# Editing a minibinder against a DUF1330 domain-containing protein

The target is a bacterial DUF1330 domain-containing protein.

Target sequence: MPNDSRPKGYWVAHVDVHDMERYKDYINANGPVFAEYDARFLVRGGGREVREGQFRSRTVVIEFKDFETAKACYDSMAYQDAKALRDPVSAGDMQIIEGYGE

Starting binder: MSEELKEEIKEIEEELNNVENAFFDIQYMLARGEYDYEKLSKVLRSYGLDELLDVVKRAKEGKIEEVMEEVMDILYKKAERLEEKLEELKQ

Structure prediction before any mutation:
Amino acid sequence: MPNDSRPKGYWVAHVDVHDMERYKDYINANGPVFAEYDARFLVRGGGREVREGQFRSRTVVIEFKDFETAKACYDSMAYQDAKALRDPVSAGDMQIIEGYGE
Amino acid sequence: MSEELKEEIKEIEEELNNVENAFFDIQYMLARGEYDYEKLSKVLRSYGLDELLDVVKRAKEGKIEEVMEEVMDILYKKAERLEEKLEELKQ
């Protein structure tokens, strides 16, 4: 197996979901997109404790093989179509970040 | 607002967050075809929803997808009740 030393790419998002039933449509749509880009959830909601500051209630962290792939997934037509399903029923902050390489 | 009321609101907000996270985790399982009783039980335990494990135990007598949907319906209704309680307390 090749040893990939490039830093990973990450989506980091903090989201409030306003309509849980309709958000299911986004969850159903995002699977094929994330599979195409070999994306991996590292955090998908889950237990959390806010120690400082304020954050929307749901945190998501998704890992991609590199920064360019993370950007390509977001910019793809397929992801933008899925995003259109969540936009009217959620509010969030999201950034794409390059990981720390070793 | 009293400190007791602030703590009650915080507890309900934490419970609501756990309920919503469980709901979405189960939806991801359904969307990915992950029909797994042990994983379902683990999700519920991880969010402190052990009272729903009796529903999962009854699932061994039915179809897993229907049980997962039943659990999701219970979680949805619980989230609605918690949201209503928060609105009342924050008036």

All structures and binding effects here are predictions drawn from modelled interfaces, not measurements.

## Design 1: F23→L

With F23→L, the binder is predicted to bind the target far less readily. F23, on the binder's first helix, lies against target M20 and K24, while the leucine variant yields no reliable bound structure. The broad aromatic ring may cover these long side chains in a way leucine cannot. The starting binder remains the baseline.

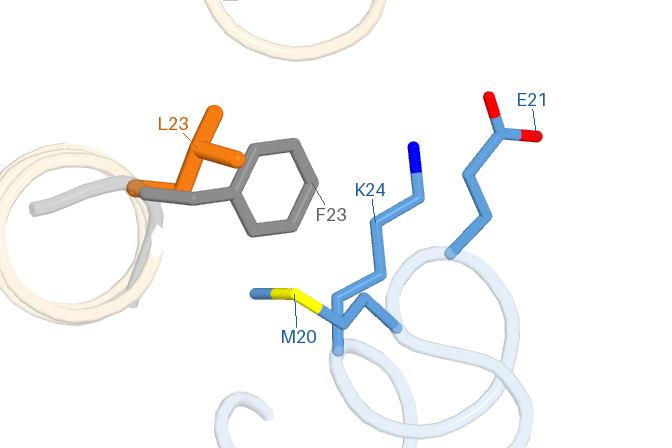
F23→L near target M20, E21 and K24, with the old side chain in gray, the new one in orange and target residues in blue. In every panel, a dashed line is a polar contact in that particular model; the discussion ignores those that don't recur across predictions.

## Design 2: A31→M

Under A31→M, the predicted interaction is strongly disfavoured. A31, late in the first helix, touches target N28, whereas methionine reaches target I27. Binder Q27 and Y28 both lose contact with that isoleucine, and Y28 also loses its hydrogen bond to target N30. Binder N21 gains a contact with target G46, but the larger side chain seems to crowd out more useful neighbours. A31 stays.

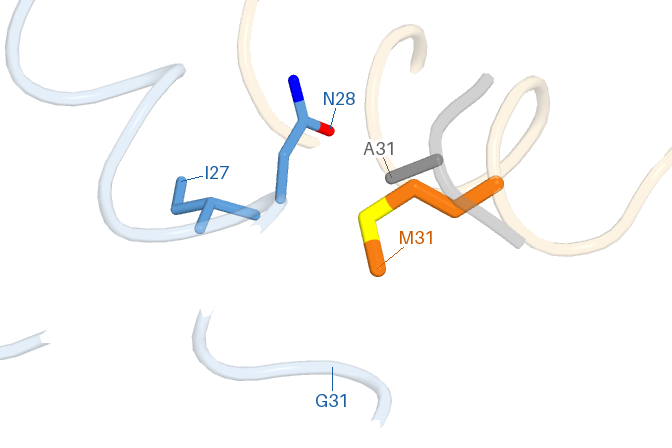
A31→M beside target I27, N28 and G31.

## Design 3: N17→Q

The binder bearing N17→Q outperforms the baseline in the prediction. N17, on the first helix, only grazes the target's loop residues G46, R48 and S57. Glutamine settles against S57, probably because its extra methylene adds reach while keeping a neutral, polar tip. This design becomes the baseline.

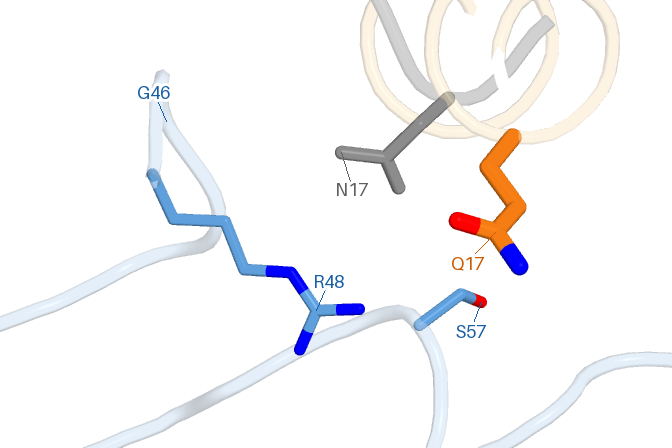
N17→Q with target G46, R48 and S57.

## Design 4: E20→D/F23→L

Per the model, E20→D/F23→L probably lowers affinity sharply. In the baseline, both binder residues rest against target M20, and F23 also meets target K24. Both replacements are smaller, and the variant cannot be placed on the target with confidence. Since F23→L was already costly in the starting binder, the aspartate's share is unclear. Neither edit is kept.

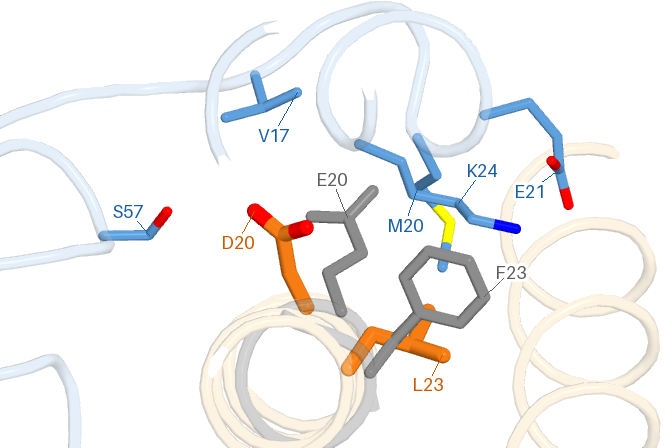
E20→D/F23→L, laid onto the earlier design's pose, with target V17, M20, E21, K24 and S57.

## Design 5: F23→L

Here is how F23→L fares alone on the Q17 baseline: predicted binding is much worse. This time there is a bound structure to inspect. Leucine keeps the contact with target M20 but misses K24, while binder A31 and A79 lose touch with target N28 and M20, respectively. The ring may therefore help seat the binder beyond its own contacts. F23 stays.

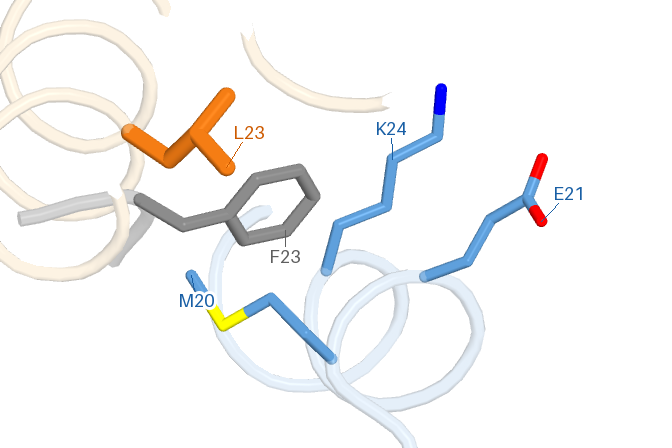
F23→L next to target M20, E21 and K24.

## Design 6: F24→L

With F24→L, the binder is expected to bind more readily. F24 points from the first helix into a patch formed by target V17, M20, Y23, I27 and R58. Leucine keeps these partners except I27, and binder N21 gains a hydrogen bond to target S57 and, through its own backbone, another to R58.

There are losses too: binder Q27 and A31 part from target N28, and binder A79 from target M20. On balance, the smaller hydrophobic side chain may let the helix sit better against the S57–R58 stretch. L24 joins the baseline.

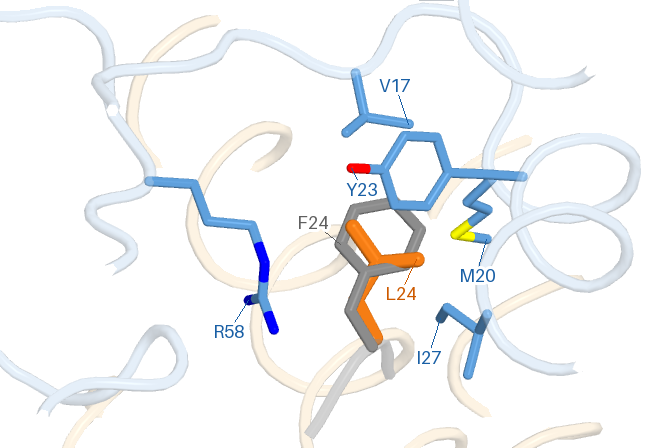
F24→L among target V17, M20, Y23, I27 and R58.

## Design 7: E20→K/R32→Y

Under E20→K/R32→Y, the modelled interaction is favoured. Lysine keeps the glutamate's contact with target M20 and adds hydrogen bonds to the backbone of target V17 and H18. Its amine can donate to backbone carbonyls, which a carboxylate cannot.

At the end of the first helix, R32 hydrogen-bonds to target N30 and the backbone of target I27. Tyrosine retains only the N30 bond but lays its ring against target G31 and F41. Binder Q27 also recovers its hydrogen bond to target N28. Either edit could account for the gain, and both enter the baseline.

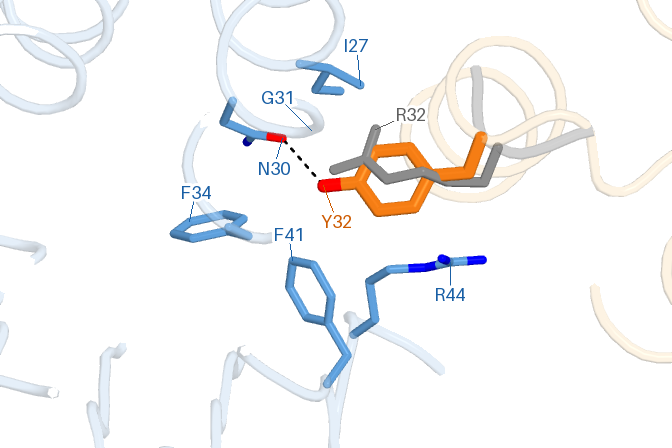
R32→Y with target I27, N30, G31, F34, F41 and R44.

## Design 8: I74→A/E84→K

The binder bearing I74→A/E84→K is predicted to perform like the baseline. Both positions lie on the fourth helix, and neither makes lasting contact with the target before or after the edits. That plausibly explains why a smaller side chain and a reversed charge matter so little. The baseline is unchanged.

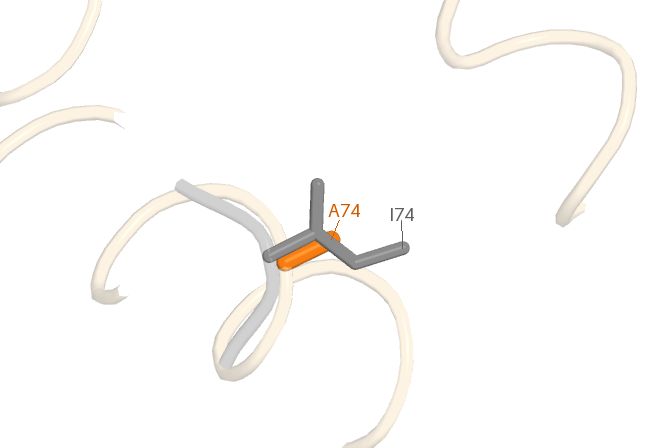
I74→A, with no target residue close enough to be drawn.

## Design 9: Q17→E/Y28→K

According to the model, Q17→E/Y28→K probably weakens binding greatly. Binder Q17 rests against target S57, while Y28 contacts target I27, F41 and R44 and hydrogen-bonds to N30. No dependable complex emerges for the variant. Lysine removes the ring and would bring a positive charge near R44, a plausible cause, although the glutamate's effect cannot be separated. Both edits are dropped.

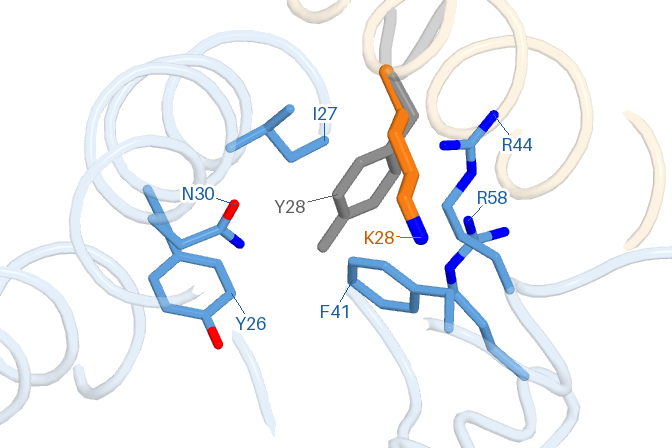
Y28→K, laid onto the earlier design's pose, with target Y26, I27, N30, F41, R44 and R58.

## Design 10: Y28→E

The verdict on Y28→E is worse predicted binding. Glutamate still touches target I27 and R44 and forms salt bridges with R44 and R58, but it gives up the tyrosine's F41 contact and N30 hydrogen bond.

The surroundings shift as well. Binder Y32 reaches target I27 and binder Q27 bonds to the backbone of target M20, but binder F23 leaves target K24 and binder K20 loses its bond to target H18. Complementary charge apparently does not replace the ring and hydroxyl. Y28 stays.

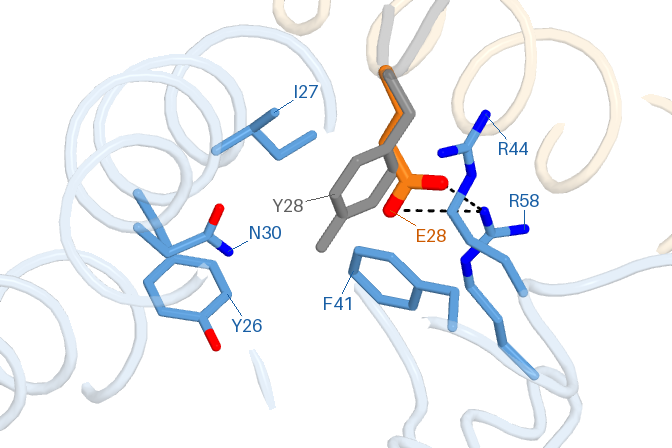
Y28→E among target Y26, I27, N30, F41, R44 and R58.

## Design 11: K20→W/Y28→K

With K20→W/Y28→K, the binder is predicted to bind far less readily. No trustworthy bound arrangement is found. Tryptophan removes the amine that bonds to the backbone of target V17 and H18, and lysine again removes the ring beside target I27, F41 and R44. Both designs containing Y28→K fare badly, which casts suspicion on it, but neither isolates it. The baseline holds.

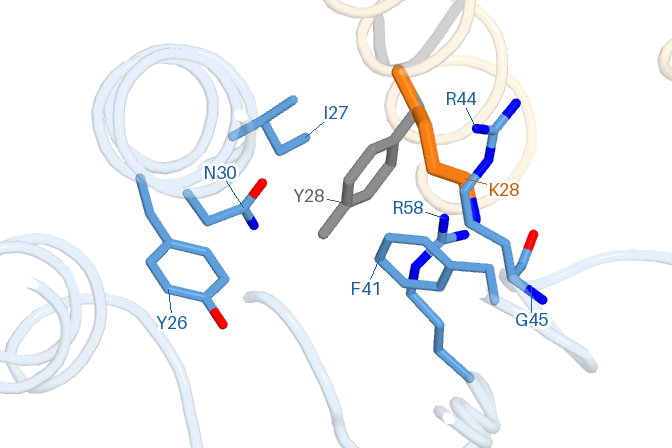
Y28→K, laid onto the earlier design's pose, with target Y26, I27, N30, F41, R44, G45 and R58.

## Design 12: K20→Y/E34→L

Under K20→Y/E34→L, the computed interaction is heavily disfavoured. Tyrosine lies against target V17, H18 and M20 and keeps the hydrogen bond to the H18 backbone, but loses the one to V17. In the loop after the first helix, binder E34 forms a salt bridge with target R44, which leucine merely brushes. Either polar loss could outweigh the added packing. Neither edit is carried forward.

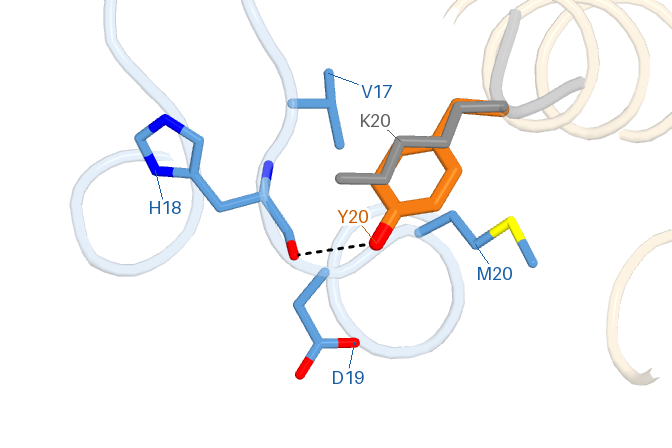
K20→Y beside target V17, H18, D19 and M20.

## Design 13: L24→W

The binder bearing L24→W underperforms the baseline in the model. Tryptophan keeps leucine's partners and adds target I27, and binder A79 returns to target M20. However, binder K20 loses its bonds to the backbone of target V17 and H18, and binder N21 bonds to the backbone of target S57 in place of its side chain. As with phenylalanine, a bulky ring here seems to disturb nearby hydrogen bonding. L24 stays.

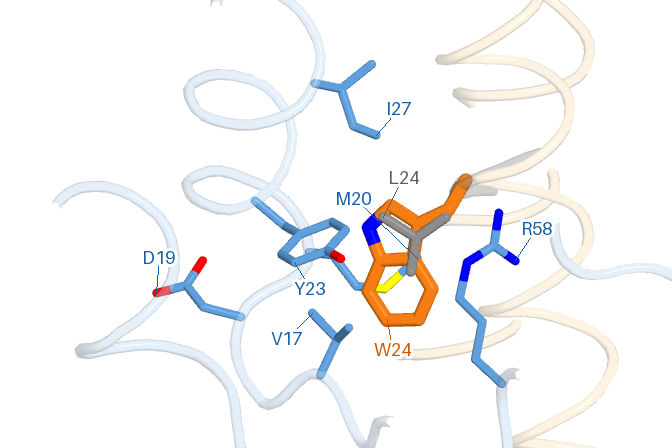
L24→W with target V17, D19, M20, Y23, I27 and R58.

## Design 14: L24→M

Per the model, L24→M probably leaves affinity about the same. Methionine keeps target V17, Y23 and R58 and trades M20 for I27, while binder A79 picks up target M20. The neighbouring hydrogen bonds survive, suggesting that a flexible, non-aromatic side chain fits as comfortably as leucine. With no clear gain, the baseline keeps L24.

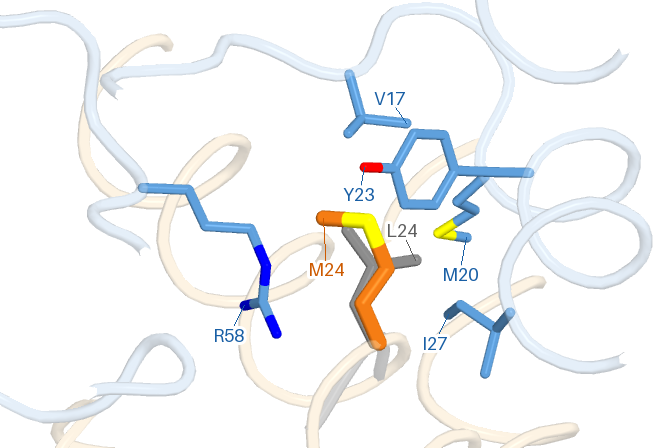
L24→M among target V17, M20, Y23, I27 and R58.

## Design 15: L24→F/Y32→E

For L24→F/Y32→E, the prediction is much worse binding. Phenylalanine regains target I27, and binder Y76 and A79 gain contacts with target E21 and M20, respectively. However, binder N21 loses the hydrogen bonds that arrived with leucine, and binder K20 loses its bond to target H18.

Glutamate forms a salt bridge with target R44 but gives up the tyrosine's contacts with target N30, G31 and F41. Design 6 suggests that phenylalanine carries part of the cost; the glutamate's share is unresolved. Both edits are set aside.

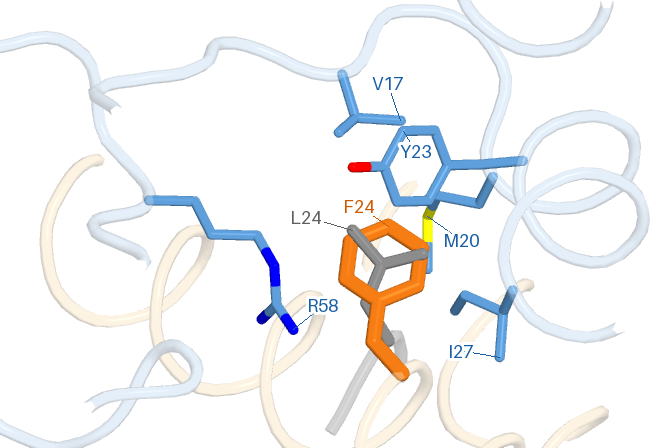
L24→F with target V17, M20, Y23, I27 and R58.

## Design 16: N21→M/F23→Q

With N21→M/F23→Q, the binder is expected to bind less readily. Methionine touches target S57 and R58 but makes none of the asparagine's hydrogen bonds to them. Glutamine only skims target M20 and misses K24. Binder K20 and Q27 also lose their hydrogen bonds to the target. Each edit plausibly puts the wrong chemistry at its site, though their effects cannot be separated. The baseline stands.

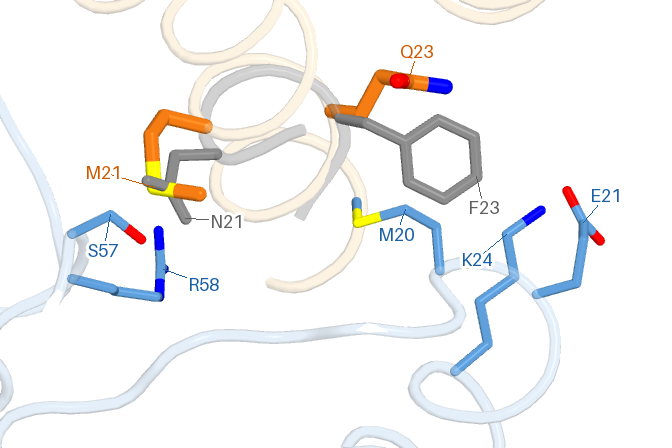
N21→M/F23→Q with target M20, E21, K24, S57 and R58.

## The final design

Design 7 is the best overall. It carries N17→Q/E20→K/F24→L/R32→Y and is predicted to bind far better than the starting binder, with a confidently modelled interface.

Final binder: MSEELKEEIKEIEEELQNVKNAFLDIQYMLAYGEYDYEKLSKVLRSYGLDELLDVVKRAKEGKIEEVMEEVMDILYKKAERLEEKLEELKQ

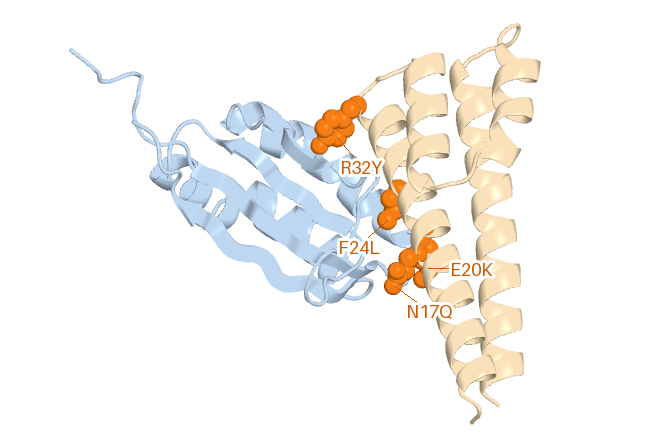
The whole final complex, with the target in pale blue, the binder in pale orange and side chains that differ from the start as orange spheres.

## What this target wants

The predictions favour an interface carried by the binder's first helix. Its core is F23 over target M20 and K24, leucine or methionine at position 24 against target V17, Y23 and R58, and Y28 spanning target I27, N30, F41 and R44.

Around that core, they favour Q17 reaching target S57 and a small residue at position 31. The best design also uses K20 to bond to the backbone of target V17 and H18, N21 to bond to target S57 and R58, Y32 to cover target G31 and F41, and E34 to pair with target R44, although these positions were only tested in paired edits. Binder D25, Q27, Y47 and Y76 add contacts but were never varied.

The predictions argue against shrinking F23 to leucine, putting an aromatic ring at position 24, enlarging A31 to methionine, or replacing Y28 with a charged residue. In these models, extra packing or a new salt bridge tends not to pay when it displaces the surrounding hydrogen bonds.